Researcher: The target is a DUF4351 domain-containing protein from Polyangiaceae, possibly just one domain of it, and the binder is a 69-residue minibinder.
Target sequence: MMKGYEYQSDFAKKYVAQGRQEGERAILLRQLRARFGDLPDAAVARVEAAETAALERWAERVLSANTLADVLDEPS
Starting design: MSRREEAEEIIRRVIRIFLNIQYFVYYSLRRLIERNGGSEGGKRLLRRIMDFLFSIFLRIVRALKRALS

Folding the sequences together gives this model.
Amino acid sequence: MMKGYEYQSDFAKKYVAQGRQEGERAILLRQLRARFGDLPDAAVARVEAAETAALERWAERVLSANTLADVLDEPS
Amino acid sequence: MSRREEAEEIIRRVIRIFLNIQYFVYYSLRRLIERNGGSEGGKRLLRRIMDFLFSIFLRIVRALKRALS
């Protein structure tokens, strides 16, 4: 399984990163709805605004968490 | 590292593998659909494939947690 960055031109890297982030949001929202039903508008807004690191953390949690809060909570 | 911590690490690694497979499949199929005009039938098929993968991954993770707990 590939991890980290591959050698690519700057343009190709930017295009791939934008497409990946968009895909991560779409997948995560669908998975959250599949597990937890209709989502609060605040939860949707958080996912729509999130950066890749947060999206990947939440995506890992959606497979193992029991509640929506368990997915989206961050330690403070 | 305790045995509980080792079990949690194994589960985390399995989840990371599933995540990478999921995104690879999504990205590859989405590009194919977009190259073919972005048909609605293709988009619906992609969604069904991703839902199927998620259901399998969820079942495996739950079974693994039960086995290692």
């Amino acid at each position: 399984m590939m991890k980290g960055y591959e050698y690519q031109s700057d343009f190709a890297k930017k295009y791939v990163a934008q497409g990946r982030q968009e895909g991560e949001r779409a997948i995560l929202l669908r998975q959250l709805r599949a597990r937890f039903g209709d989502l609060p508008d605040a939860a949707v807004a958080r996912v729509e605004a999130a950066e890749t690191a947060a999206l990947e953390r939440w995506a890992e949690r959606v497979l193992s968490a029991n509640t929506l809060a368990d997915v989206l909570d961050e330690p403070s | 590292m305790s045995r509980r911590e080792e079990a949690e690490e194994i589960i985390r690694r399995v989840i990371r593998i599933f995540l990478n497979i999921q995104y690879f499949v999504y990205y590859s199929l989405r590009r194919l659909i977009e190259r073919n005009g972005g048909s609605e039938g293709g988009k619906r098929l992609l969604r069904r494939i991703m839902d199927f993968l998620f259901s399998i991954f969820l079942r495996i993770v739950r079974a693994l947690k039960r086995a290692l707990s």
What is the site like?

Modeller: It is helical, with hydrophobic target residues I27, A59, V62 and L63 among charged ones such as R30, R35 and E60. The binder meets it with two helices. All structures and binding effects here are computed, not measured.

Researcher: The first candidate is K65L, in the binder's second helix. How does it fare?

Modeller: It is predicted to be strongly deleterious, with no reliable pose. Binder K65 hydrogen-bonds to the backbone of target S64, which a leucine side chain cannot do, so that bond may be an anchor.

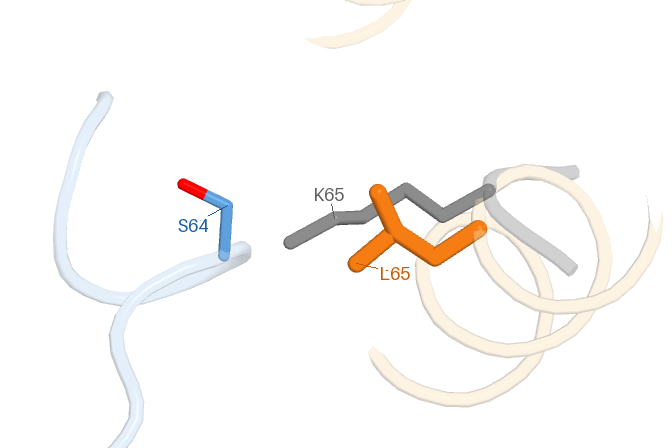
K65L near target S64, with the old side chain gray, the new one orange and target residues blue, as in every close-up. Dashes in these pictures mark polar contacts in a single prediction; the text goes by what most predictions agree on, which may be fewer bonds.

Researcher: What about R16Q, Y23K and Y27F, in the first helix?

Modeller: They bring a predicted gain and are carried forward. Binder Q16 replaces a salt bridge to target E60 with a hydrogen bond. K23 gives up tyrosine's packing on target E24 and I27. Binder Y27 only grazed target Y15 and V16, whereas F27 rests against target R20. The credit cannot be divided among them.

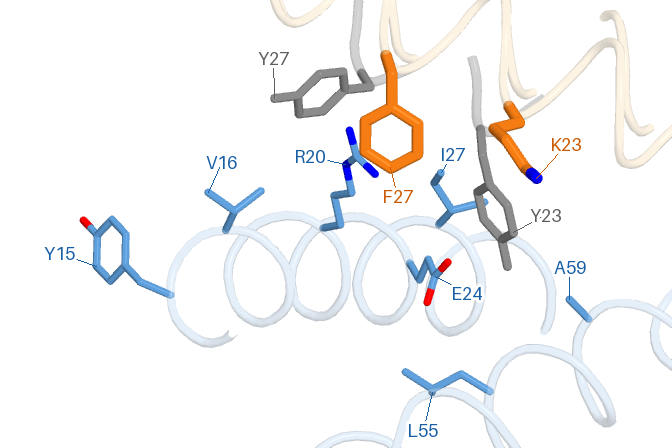
Y27F and Y23K with target Y15, V16, R20, E24 and I27.

Researcher: And Q16N, Y26P and F54Y together?

Modeller: The candidate is far inferior by the score, and its placement is uncertain. Asparagine may not reach target E60, proline removes a ring lying on target G23 and I27 and can kink the helix, and tyrosine adds a hydroxyl near target V62 and L63. Any could be responsible.

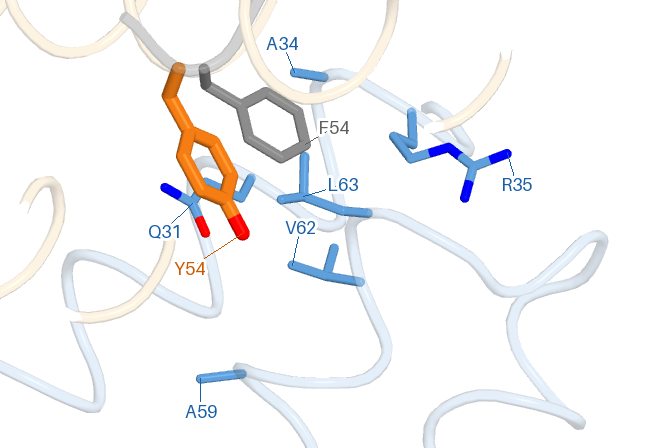
F54Y with target Q31, R35, V62 and L63.

Researcher: How does Y26I do alone?

Modeller: Predicted binding is much weaker, with no dependable pose. Target G23 has no side chain, leaving room for the flat ring of binder Y26 beside target I27. Short, branched isoleucine probably covers that surface poorly.

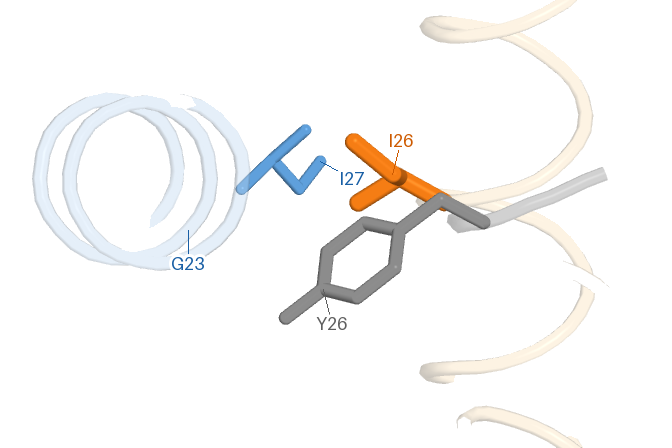
Y26I with target G23 and I27.

Researcher: Suppose the substitutions are Y26R, F54W and L58F.

Modeller: That is a large predicted loss, and the complex is not confidently modelled. Arginine puts charge where binder Y26 packed. In the second helix, F54 and L58 both lean on target R35 and L63, and enlarging both may crowd that patch, though no cause is isolated.

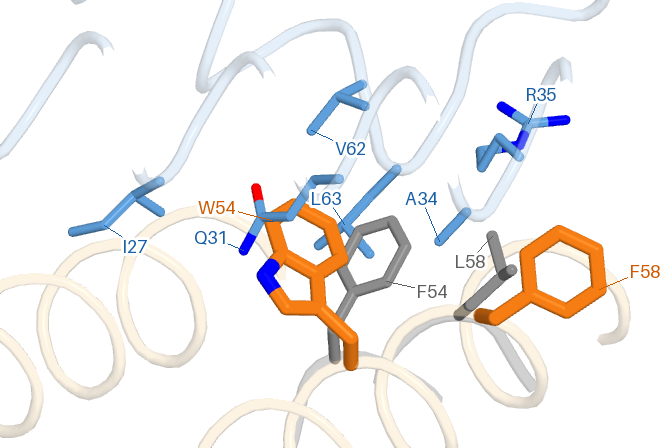
F54W and L58F with target Q31, R35, V62 and L63.

Researcher: What does F54I do?

Modeller: It is predicted to be highly deleterious, leaving the pose in doubt. Binder F54 spans target Q31, R35, V62 and L63. Isoleucine is also hydrophobic, so the ring's reach and shape seem to matter.

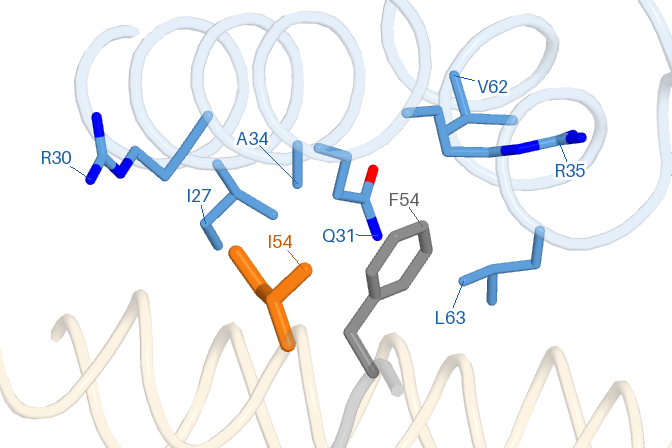
F54I with target Q31, R35, V62 and L63.

Researcher: What happens with I15L and K65G?

Modeller: Predicted binding is far weaker, without a trustworthy pose. Leucine reshapes the first-helix side chain that packs on target E60 and L63. Glycine removes the hydrogen bond to target S64 and favors helices poorly. Since K65L alone was costly, losing the lysine could be enough.

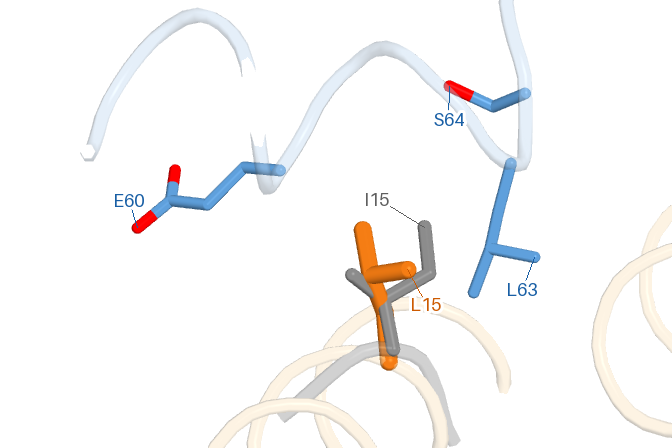
I15L with target E60, L63 and S64.

Researcher: And I15M by itself?

Modeller: It is much inferior by the score, with no settled pose. Binder I15 may fit against target E60 and L63 in a way that long, flexible methionine does not, but the contacts do not explain so large a drop.

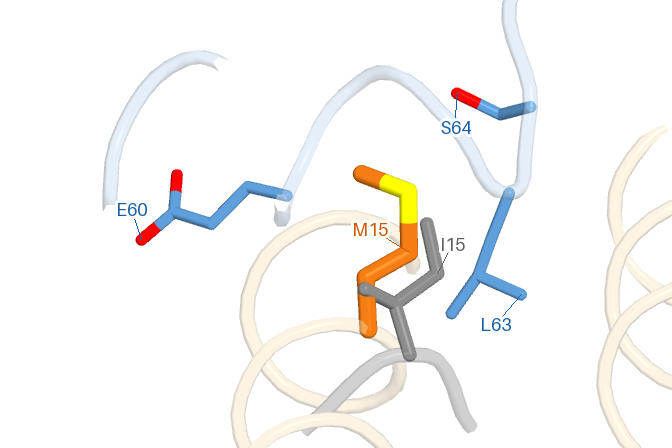
I15M with target E60, L63 and S64.

Researcher: How about D51E and F57Y, in the second helix?

Modeller: The pair gives a heavy predicted loss and no reliable placement. Binder D51 forms a salt bridge with target R30, and glutamate keeps the charge but extends it. Binder F57 touches target L63, where a hydroxyl may be unwelcome. Their effects cannot be separated.

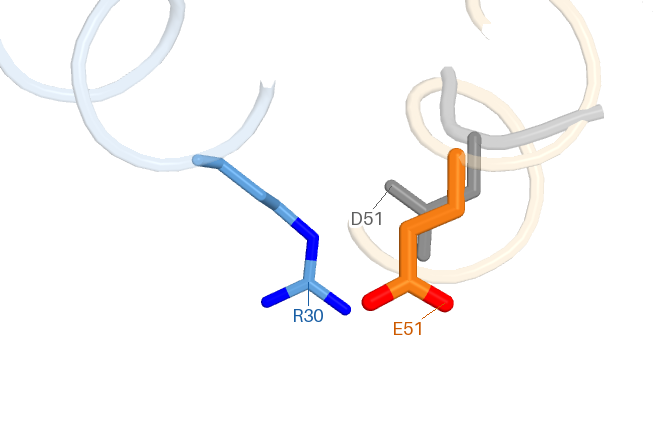
D51E with target R30.

Researcher: What comes of F54H, F57L and V61F?

Modeller: They are predicted to be very deleterious, and the pose is unresolved. All these binder positions touch target L63, and V61 also meets target S64. A more polar ring at 54, a smaller residue at 57 and a bulkier one at 61 plausibly disrupt that shared packing.

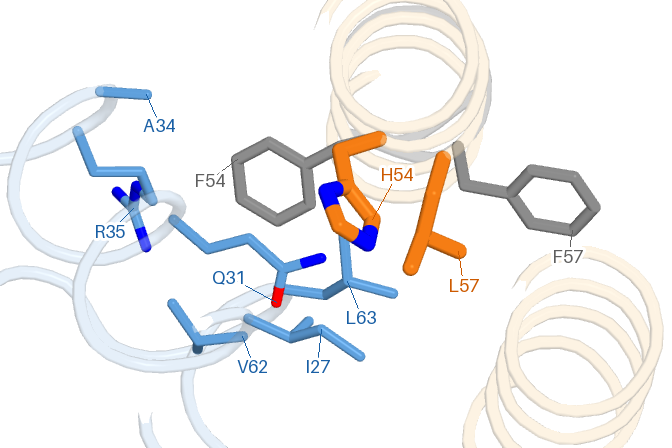
F54H and F57L with target Q31, R35, V62 and L63.

Researcher: And L19A with F54L?

Modeller: Predicted binding is much weaker, again with an uncertain pose. Alanine trims the first-helix contact with target A59 and E60, while leucine removes the ring at binder position 54. F54I suggests that ring loss could suffice, so this says little about alanine.

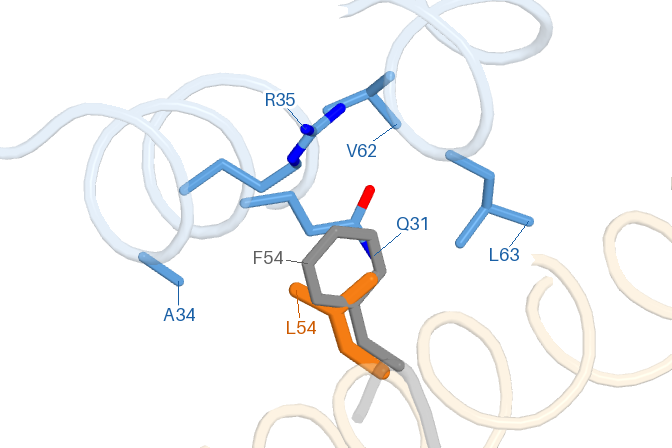
F54L with target Q31, R35, V62 and L63.

Researcher: What about K43Y and R47L, in the second helix?

Modeller: The candidate is superior by the score and becomes the best design so far. Binder R47 put a positive charge close to target R30. Leucine keeps the packing without that repulsion, a plausible but unisolated cause. Neither residue at binder position 43 makes a lasting target contact, and binder M50 now meets target I27.

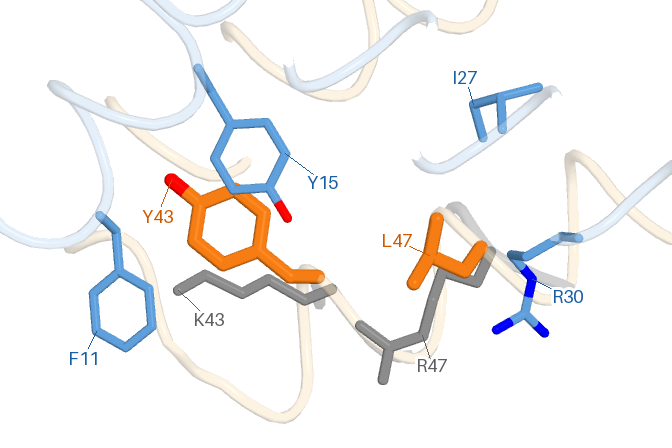
R47L and K43Y with target F11, Y15, I27 and R30.

Researcher: How does D51T compare with that design?

Modeller: It is a large predicted loss, with no convincing pose. Neutral threonine cannot keep the salt bridge from binder D51 to target R30, which suggests that this pairing helps hold the binder in place.

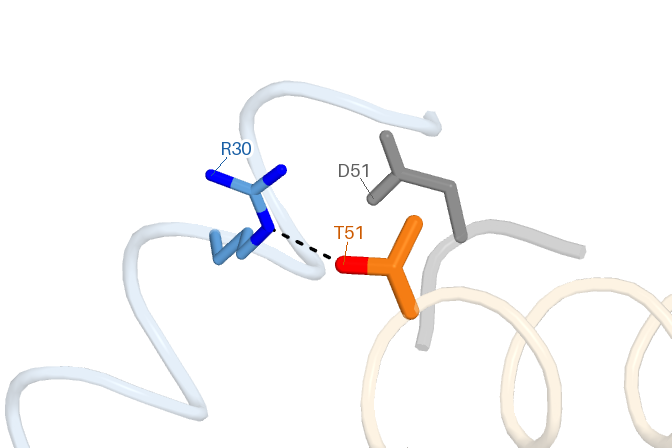
D51T with target R30.

Researcher: And Y43A, L47E and M50I?

Modeller: Together they are predicted to be neutral, so the best design so far stands. Binder E47 still packs on target R30 and adds a salt bridge, while position 43 remains out of contact. Binder I50 loses methionine's packing on target I27 and only brushes target Q31, although binder Q22 now reaches target I27. Gains and losses may cancel.

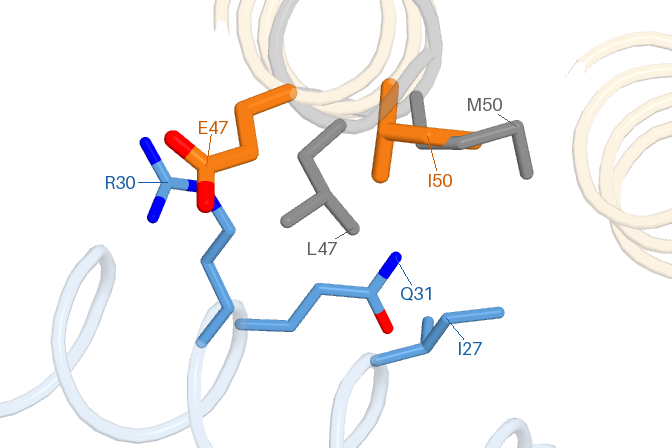
L47E and M50I with target I27, R30 and Q31.

Researcher: What of I15Q, F18L and Y26L, in the first helix?

Modeller: This candidate is inferior by the score. Binder Q15 keeps target E60 and hydrogen-bonds to target S64, but loses target L63, which binder L18 now contacts more fully than phenylalanine did. Binder L26 holds target I27 but leaves G23, and binder L19 gains target E56. The pose survives without I15 and Y26, but the new contacts apparently do not repay the lost packing.

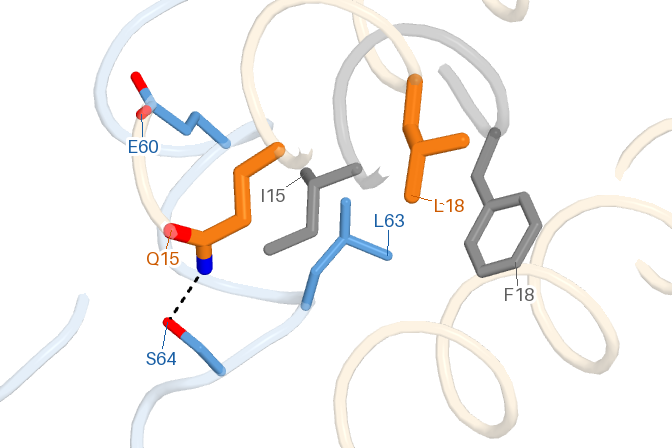
I15Q and F18L with target E60, L63 and S64.

Researcher: How does L19V fare?

Modeller: It is predicted to be beneficial and is kept. Binder V19 packs on target A59 and E60, just as leucine did. Elsewhere, binder F27 gains target E24 and binder M50 loses target I27. The smaller side chain may let the helix settle differently, though the contacts give no clear reason.

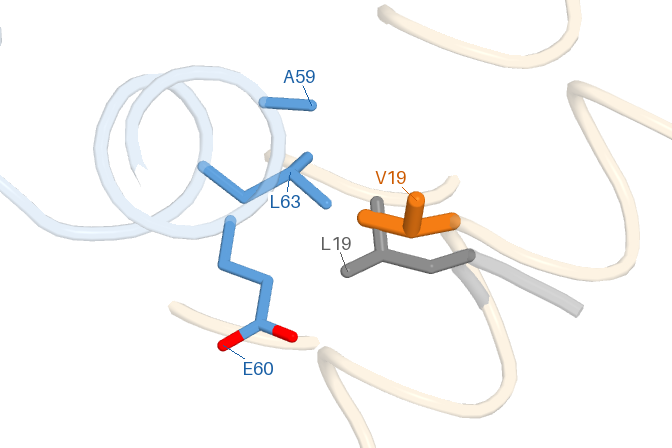
L19V with target A59, E60 and L63.

Researcher: Which design is best overall?

Modeller: That last candidate, carrying R16Q, L19V, Y23K, Y27F, K43Y and R47L. It is far superior to the start by the score, and its interface is confidently predicted.
Final design: MSRREEAEEIIRRVIQIFVNIQKFVYFSLRRLIERNGGSEGGYRLLLRIMDFLFSIFLRIVRALKRALS

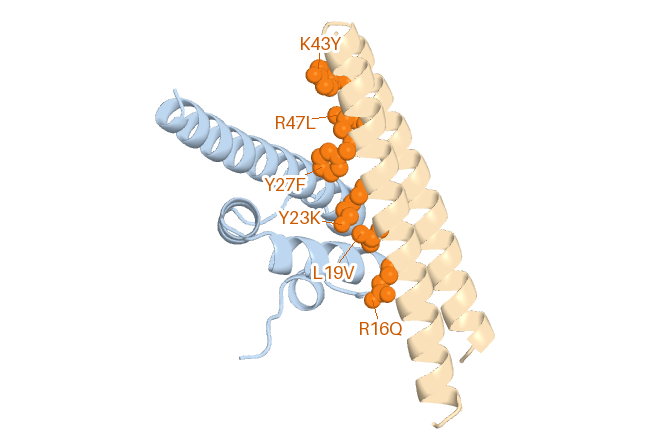
The final complex, with the target pale blue, the binder pale orange and side chains that differ from the start as orange spheres.

Researcher: What does this target want from a binder?

Modeller: The predictions favor a closely fitted hydrophobic core. On the binder's second helix, that means phenylalanine at 54 against target Q31, R35, V62 and L63, with L58 alongside. On the first, it means isoleucine at 15 on target E60 and L63, valine rather than leucine at 19 on target A59 and E60, and tyrosine at 26 over target G23 and I27.

Around that core, they favor aspartate at binder position 51 for target R30 and lysine at 65 for the backbone of target S64. Leucine or glutamate appears acceptable at binder position 47. In the final model, binder K23 also pairs with target E56, Q22 hydrogen-bonds to target Q31, and F27 lies on target R20, G23 and E24, though none of these is tested alone.

The predictions argue against removing the rings at binder positions 26 and 54, giving up D51 or K65, and assuming that similar hydrophobic residues are interchangeable. Positive charge beside target R30 is probably also best avoided.